# Antibody Fv variants against a Methanothrix PqqD family protein

The target was a PqqD family protein from Methanothrix, or possibly one domain of it.

Target sequence: MDTKETIHKCSNIKRRDTGSHLILFSLDTGMLLEFNFTAKFIWDICDGRTVEDIQALYAQEFEIGMDDAKSDVEDIIQILKTKGYVS

Starting Fv: VH: QVHLQQSGAELLRPGTSVKMSCKASGYSFIRYNMGWTKQRPGHGLEWIGDIIPYNGDTNYNEKFKGKATLTADKSSSTAYMQFSSLTSEDSAIYYCARIHPKFYIIPVYDYWGQGTSVTVSS VL: DIILTQDELSNPVTSGESVSISCRSSKSAPSYGGYTSLNWFLQRPGQSPQLLIYLASKRFSGVSDRFSGSGSGTDFTLEISRVKAEDVGVYYCQQTLGGLSTFGGGTKLEIK

Predicted structure:
Amino acid sequence: MDTKETIHKCSNIKRRDTGSHLILFSLDTGMLLEFNFTAKFIWDICDGRTVEDIQALYAQEFEIGMDDAKSDVEDIIQILKTKGYVS
Amino acid sequence: QVHLQQSGAELLRPGTSVKMSCKASGYSFIRYNMGWTKQRPGHGLEWIGDIIPYNGDTNYNEKFKGKATLTADKSSSTAYMQFSSLTSEDSAIYYCARIHPKFYIIPVYDYWGQGTSVTVSS
Amino acid sequence: DIILTQDELSNPVTSGESVSISCRSSKSAPSYGGYTSLNWFLQRPGQSPQLLIYLASKRFSGVSDRFSGSGSGTDFTLEISRVKAEDVGVYYCQQTLGGLSTFGGGTKLEIK
């Protein structure tokens, strides 16, 4: 994944916060996805940021090294892209 | 290396309370969740609940609501479970287990503590 | 609520044999990105549980390739090839749905 790529949230995504989880519903596809608290953090900060910036914010928030942050962020961003929630 | 060190065995009287601990090391405590299970002698594993140390949010098995209280102290990387109004049915081994964040919709209990034995004498 | 049913093994296993342990869920396991919520644990006598297989089929770090998991939907299998004395213990499956976790009743593996 290109870490200088800027992430943009797709339109027509409804968000429901259940406290510990994030539920995203695509009005275009009817697809519903449920994410844990780390994925929720990424979703809440990703719009208009590069993957590299998202990784740095994630590493700071969860007090981990950049290698671990890179792994977590790339996995979540890849799923969000594949499922049509970000571009 | 990931390690979960649980507090020592407890011998308690009915009607009292106990607070047991699970100290985490070798990883970022706030990046992971912590789950708790009960195992009575000769029985299987029973899920009690879990906690998100990052924000303190908890999730309980309905059977243990009002009985178990889960807390976490970020500064000491320690999770706690308190049981109230002890009875002989609470005699069991209690385990903490780390829940991996990488499987963000499907929790995976990857590392377990050694267990805390609780005996409630009647 | 999810109920996970594990069958008993009918006989002790001969060392070096292969064995299959079943787990059936009362509800179809949720999936996300192709992942299935089903984990397998071994609890050796006097020890805490240890993770063997996660997401139905993935081996945890350091787990022997003699262990493999398979299945989807409601039916899951743990296979153990060339069973050794160190494999003795109770095997549990575990599933989480809607934030609520459930363990199977356990399957005891004994060697004759």
């Amino acid at each position: 994944m290109d870490t200088k790529e800027t992430i943009h949230k797709c339109s027509n995504i409804k968000r429901r916060d259940t406290g510990s989880h994030l539920i995203l519903f695509s009005l275009d596809t009817g697809m519903l996805l449920e994410f844990n608290f780390t994925a929720k953090f990424i979703w809440d900060i990703c719009d208009g940021r590069t993957v590299e910036d998202i990784q740095a914010l994630y590493a700071q928030e969860f007090e981990i090294g950049m290698d671990d942050a890179k792994s977590d962020v790339e996995d979540i961003i890849q799923i969000l892209k594949t499922k049509g929630y970000v571009s | 290396q990931v390690h979960l060190q649980q507090s020592g065995a407890e011998l308690l009287r009915p009607g009292t309370s106990v607070k047991m601990s699970c100290k985490a090391s070798g990883y970022s405590f706030i990046r992971y969740n912590m789950g708790w299970t009960k195992q009575r002698p000769g029985h299987g594993l029973e899920w009690i609940g879990d906690i998100i140390p990052y924000n303190g949010d908890t999730n309980y098995n309905e059977k243990f609501k009002g009985k178990a209280t889960l807390t976490a102290d970020k500064s000491s990387s320690t999770a706690y479970m308190q049981f109230s109004s002890l009875t002989s049915e609470d005699s069991a081994i209690y385990y903490c287990a780390r829940i991996h964040p990488k499987f963000y919709i499907i929790p995976v209990y990857d590392y377990w503590g050694q267990g805390t034995s609780v005996t409630v004498s009647s | 609520d999810i109920i996970l049913t594990q069958d008993e093994l009918s006989n002790p296993v001969t060392s070096g044999e292969s064995v299959s342990i079943s787990c059936r869920s009362s509800k179809s396991a949720p999936s996300y990105g192709g992942y299935t919520s089903l984990n397998w644990f071994l609890q050796r006598p006097g020890q805490s549980p240890q993770l063997l297989i996660y997401l139905a089929s993935k081996r945890f770090s350091g787990v022997s390739d003699r262990f493999s998991g398979s299945g989807s939907g409601t039916d899951f299998t743990l296979e153990i090839s060339r069973v050794k004395a160190e494999d003795v213990g109770v095997y549990y499956c575990q599933q989480t749905l809607g934030g609520l976790s459930t363990f199977g009743g356990g399957t005891k593996l004994e060697i004759k």

The site spanned helical residues, including F37, E61, F62, D72 and I79, the strand residues E34 and F35, and adjoining loops. Numbering runs sequentially along each chain rather than following an antibody scheme. Nothing was measured in the lab: all structures and effects on binding were model predictions.

## 1. VH S to L at position 28

In CDR-H1, VH S28 hydrogen-bonded to the backbone of target F62. Changing it to L was predicted to make binding much weaker. The model could not place this mutant reliably. Leucine lacks the hydroxyl and may also have been too bulky here.

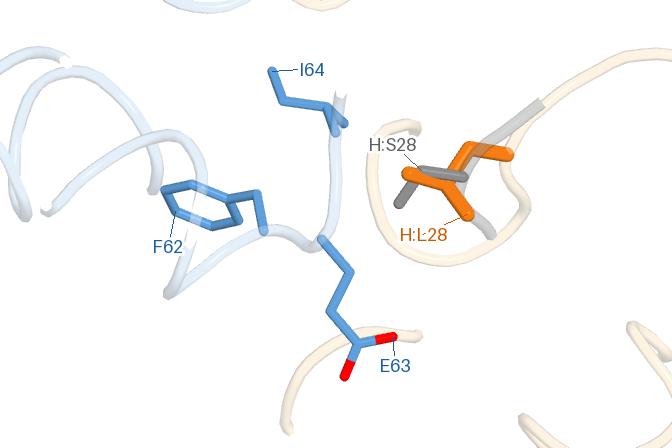
VH S to L at position 28 near target F62, E63 and I64, with the old side chain gray, the new one orange and the target blue. In every panel, a dashed line is a polar contact in that particular model; the discussion ignores those that don't recur across predictions.

## 2. VH D to Y at position 57

VH D57, in CDR-H2, only grazed target G19 and S20. Our model estimated that Y boosted binding, and this mutant became the current lead. Tyrosine packed against both residues, its broad ring probably covering an exposed loop that the short, charged aspartate hardly reached.

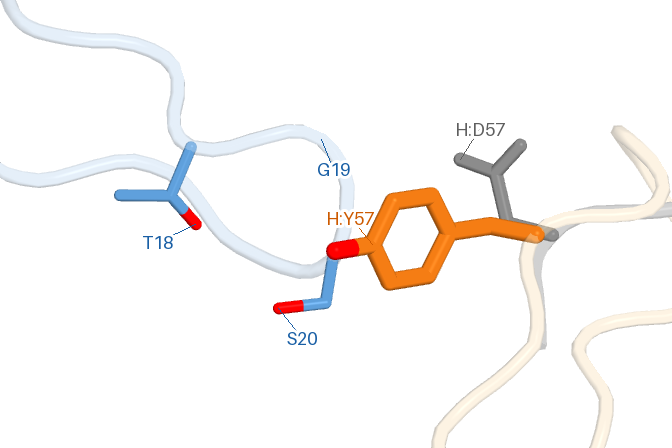
VH D to Y at position 57, with target T18, G19 and S20.

## 3. VH S to N at position 28

This change replaced the serine bonded to the target F62 backbone with another polar residue. The mutant was expected to bind much more weakly than the current lead. Yet asparagine hydrogen-bonded to the backbones of target F62 and E63 and packed against I64. These contacts did not explain the loss, though both substitutions were consistent with a preference for a small side chain.

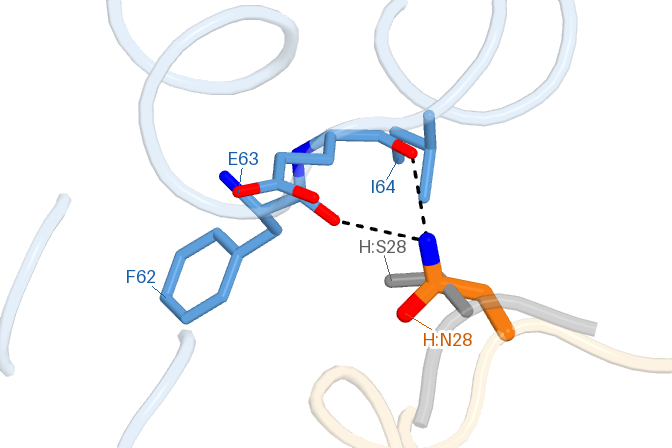
VH S to N at position 28, with target F62, E63 and I64.

## 4. VH R to K at position 31

VH R31, in CDR-H1, lay against target I64 and formed a salt bridge with D72. Changing it to K made no appreciable difference to predicted binding, so R stayed. Lysine kept both interactions and also packed against target T38, Y58 and F62. Either long, positive side chain seemed to serve.

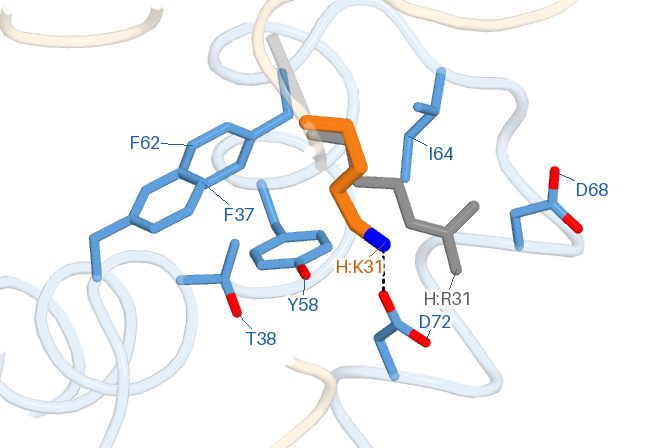
VH R to K at position 31, with target F37, T38, Y58, F62, I64, D68 and D72.

## 5. VH K to Q at position 102

In the current lead, VH K102 of CDR-H3 made only marginal contact with target N36. Our model estimated that Q left binding essentially unchanged, and it was not adopted. The new residue hydrogen-bonded to N36 through its own backbone, which suggested that the side chain and its charge mattered little.

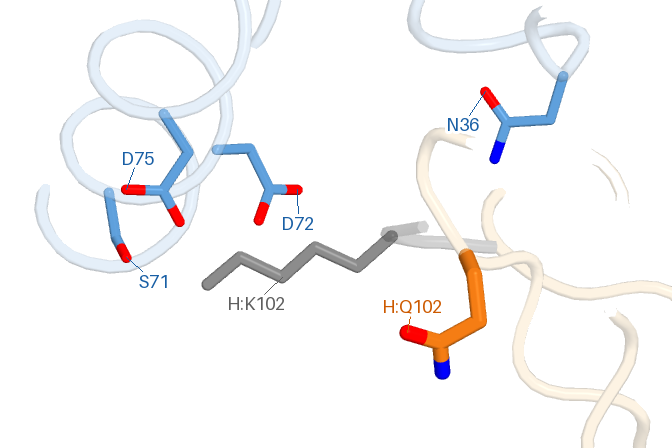
VH K to Q at position 102, with target N36, S71, D72 and D75.

## 6. VH R to G at position 31

This change removed the side chain that reached target I64 and D72. The mutant was expected to bind more weakly than the current lead. Glycine merely brushed target F37, T38 and F62. VH S28 gained contacts with target E63 and I64, and VH N33 with F37, but these apparently could not replace the salt bridge and packing that both R and K supplied.

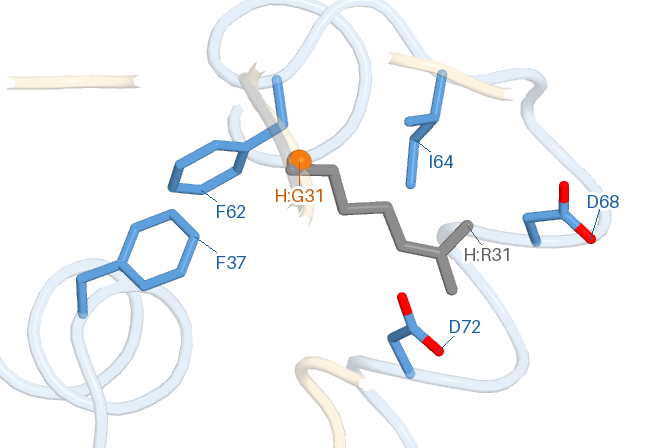
VH R to G at position 31, with target F37, F62, I64, D68 and D72.

## 7. VH I to Y at position 30 and Y to L at position 57

VH I30 rested on target F62 and E63, and VH Y57 on G19 and S20. Together, the changes were predicted to make binding much weaker. Y30 retained only F62 and L57 only G19, although VH N33 gained packing against target F37. Reduced coverage of the target may have been responsible, but neither change was tested alone.

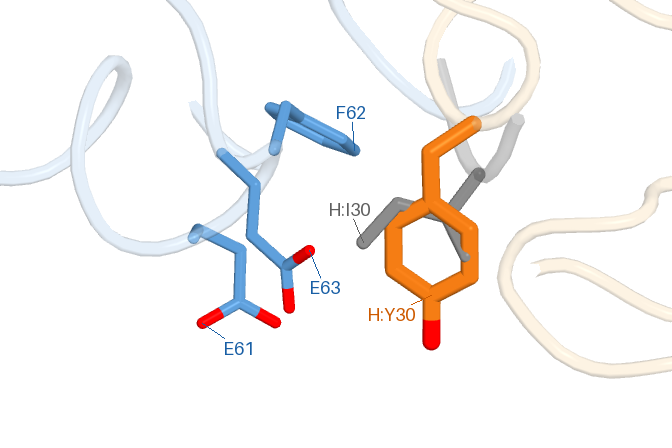
VH I to Y at position 30, with target E61, F62 and E63.

## 8. VH N to Q at position 55

VH N55, in CDR-H2, sat at the edge of contact with target G19. Our model estimated that Q had little effect on binding, so N remained. The longer amide hydrogen-bonded to the G19 backbone, while VH R31 gained a hydrogen bond to target Y58 and packing against F62. The new bonds may simply have replaced equally good ones to water.

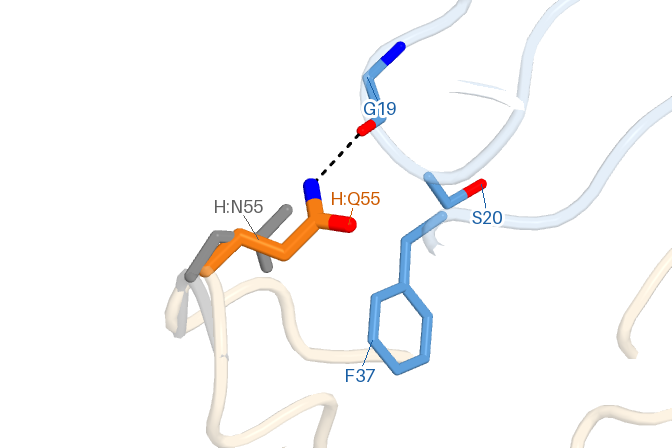
VH N to Q at position 55, with target G19, S20 and F37.

## 9. VH Y to R at position 54

VH Y54, in CDR-H2, nestled against target F37, E61 and F62 and hydrogen-bonded to E61. The R mutant was expected to bind far more weakly than the current lead. No dependable model of the complex emerged. Although arginine could in principle pair with E61, it probably could not replace a ring between the target's phenylalanines.

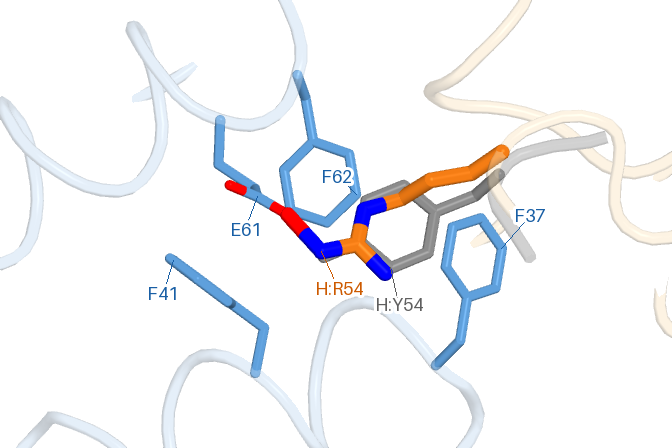
VH Y to R at position 54, with target F37, F41, E61 and F62.

## 10. VH I to V at position 52

VH I52, in CDR-H2, packed against target S20 and F37. Shortening it to V made predicted binding weaker. Valine touched the same residues, while VH N33 gained packing on target F37 and VL Y32 on E34. The contacts gave no clear explanation, though the smaller side chain may have filled the space less snugly.

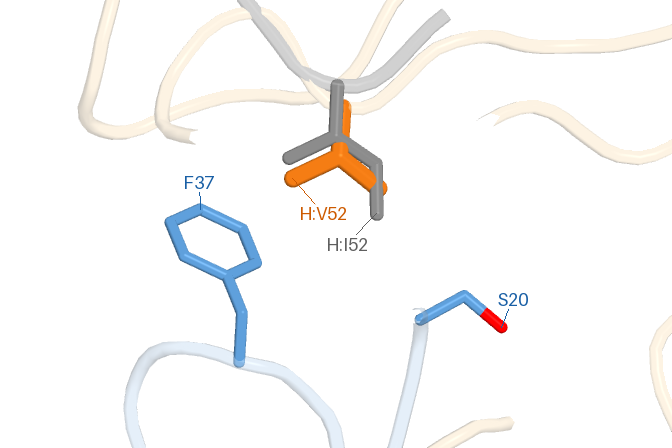
VH I to V at position 52, with target S20 and F37.

## 11. VH P to Q at position 101 and F to K at position 103

In CDR-H3, VH P101 packed against target N36 and hydrogen-bonded to it through the proline's backbone, while VH F103 scarcely reached N36. Our model estimated that the two changes boosted binding, and both entered the current lead.

Q101 packed against N36 and bonded to it through its side chain, whereas K103 had no persistent target contact. VH R31 gained packing on target T38 and a hydrogen bond to Y58, and VH N55 bonded to the G19 backbone. Amide pairing with N36 may have helped, as may replacing a little-used hydrophobic ring, but the contributions could not be separated.

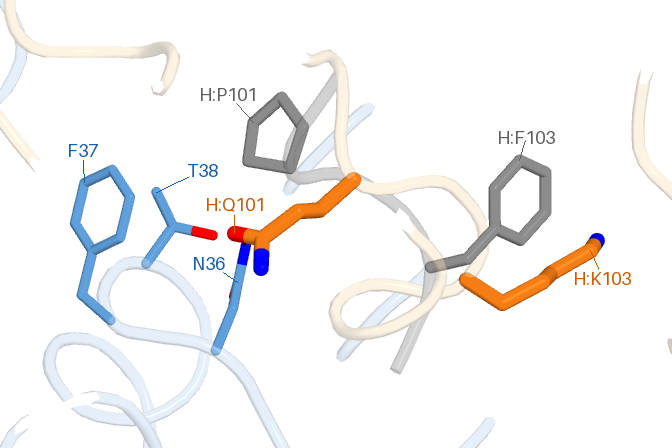
VH P to Q at position 101 and F to K at position 103, with target N36, F37 and T38.

## 12. VH Q to R at position 101

VH Q101 both packed against and hydrogen-bonded to target N36. The R mutant was expected to bind much more weakly than the current lead. Arginine kept the packing but lost the bond, and the contacts just gained by VH R31 and N55 disappeared. It was probably too large or too charged for a spot that accommodated P and Q.

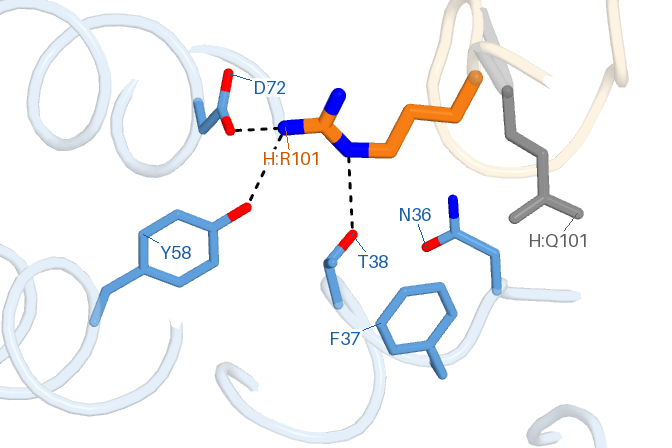
VH Q to R at position 101, with target N36, F37, T38, Y58 and D72.

## 13. VH I to V at position 30 and Y to M at position 54

VH I30 contacted target F62 and E63, while VH Y54 covered F37, E61 and F62. The combined changes were predicted to make binding far weaker, and the model found no convincing bound arrangement. Losing the ring and hydroxyl at position 54 was a plausible cause, given the earlier R result, but V30 may also have contributed.

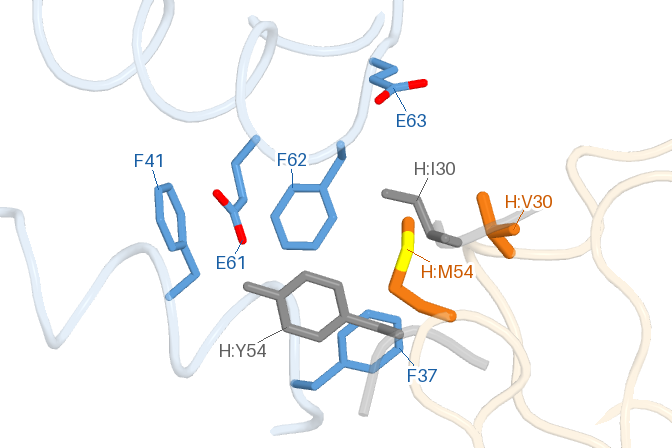
VH Y to M at position 54 and I to V at position 30, with target F37, F41, E61, F62 and E63.

## 14. VH N to M at position 33 and I to Y at position 105

VH N33, in CDR-H1, lightly touched target F37, and VH I105, in CDR-H3, packed against H21, E34 and F35. Our model estimated that the pair left binding about the same, and neither change was kept. M33 remained peripheral to F37, Y105 only skimmed target L33 and E34, and VH Y57 gained a hydrogen bond to the target T18 backbone. Gains and losses may have cancelled.

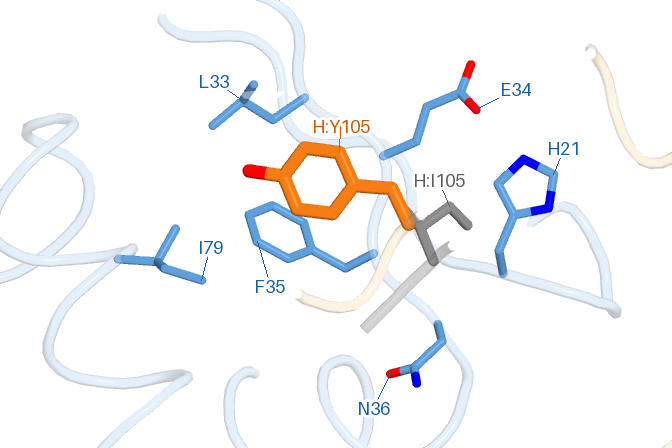
VH I to Y at position 105, with target H21, L33, E34, F35, N36 and I79.

## 15. VL G to N at position 33

VL G33, in CDR-L1, had no lasting contact with the target. The N mutant was expected to bind more strongly and became the current lead. Asparagine only just reached target K83, but VH Y104 gained a hydrogen bond to target D75. The benefit may therefore have been indirect, through the positioning of CDR-H3.

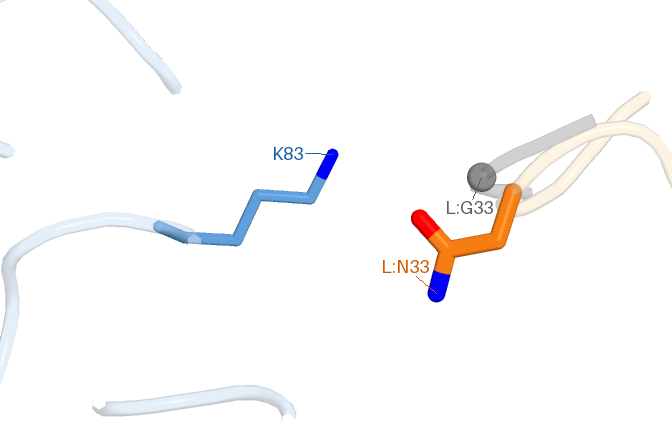
VL G to N at position 33, with target K83.

## The final design and the target's preferences

Mutant 15 was the best overall, with a confidently modelled interface and much stronger predicted binding than the starting Fv. It carried VH D to Y at position 57, P to Q at position 101 and F to K at position 103, plus VL G to N at position 33.

Final Fv: VH: QVHLQQSGAELLRPGTSVKMSCKASGYSFIRYNMGWTKQRPGHGLEWIGDIIPYNGYTNYNEKFKGKATLTADKSSSTAYMQFSSLTSEDSAIYYCARIHQKKYIIPVYDYWGQGTSVTVSS VL: DIILTQDELSNPVTSGESVSISCRSSKSAPSYNGYTSLNWFLQRPGQSPQLLIYLASKRFSGVSDRFSGSGSGTDFTLEISRVKAEDVGVYYCQQTLGGLSTFGGGTKLEIK

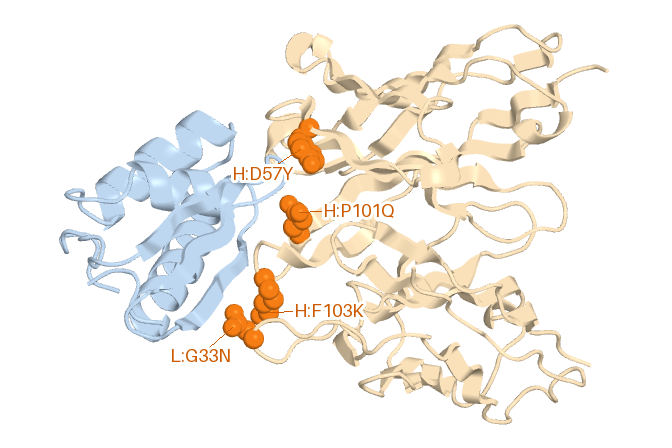
The final complex, with the target pale blue, the Fv pale orange and side chains that differ from the start as orange spheres.

Around target F37 and F62, the predictions favored VH Y54, isoleucine at VH 52 and a small serine at VH 28. VH I30 also packed here, though it was never varied alone. They favored a long, positive residue at VH 31 for target D72 and a broad ring at VH 57 over target G19 and S20.

Near target N36, the preferred combination was VH Q101 with K103, supported by VL N33 at the periphery. VH Y104, never varied, shared a backbone hydrogen bond with N36, bonded to target D72 and D75, and packed against I76 and I79.

The predictions argued against larger residues at VH 28, glycine at 31, trimming 52, losing the ring at 54 and arginine at 101. Extra contacts alone did not reliably improve predicted binding.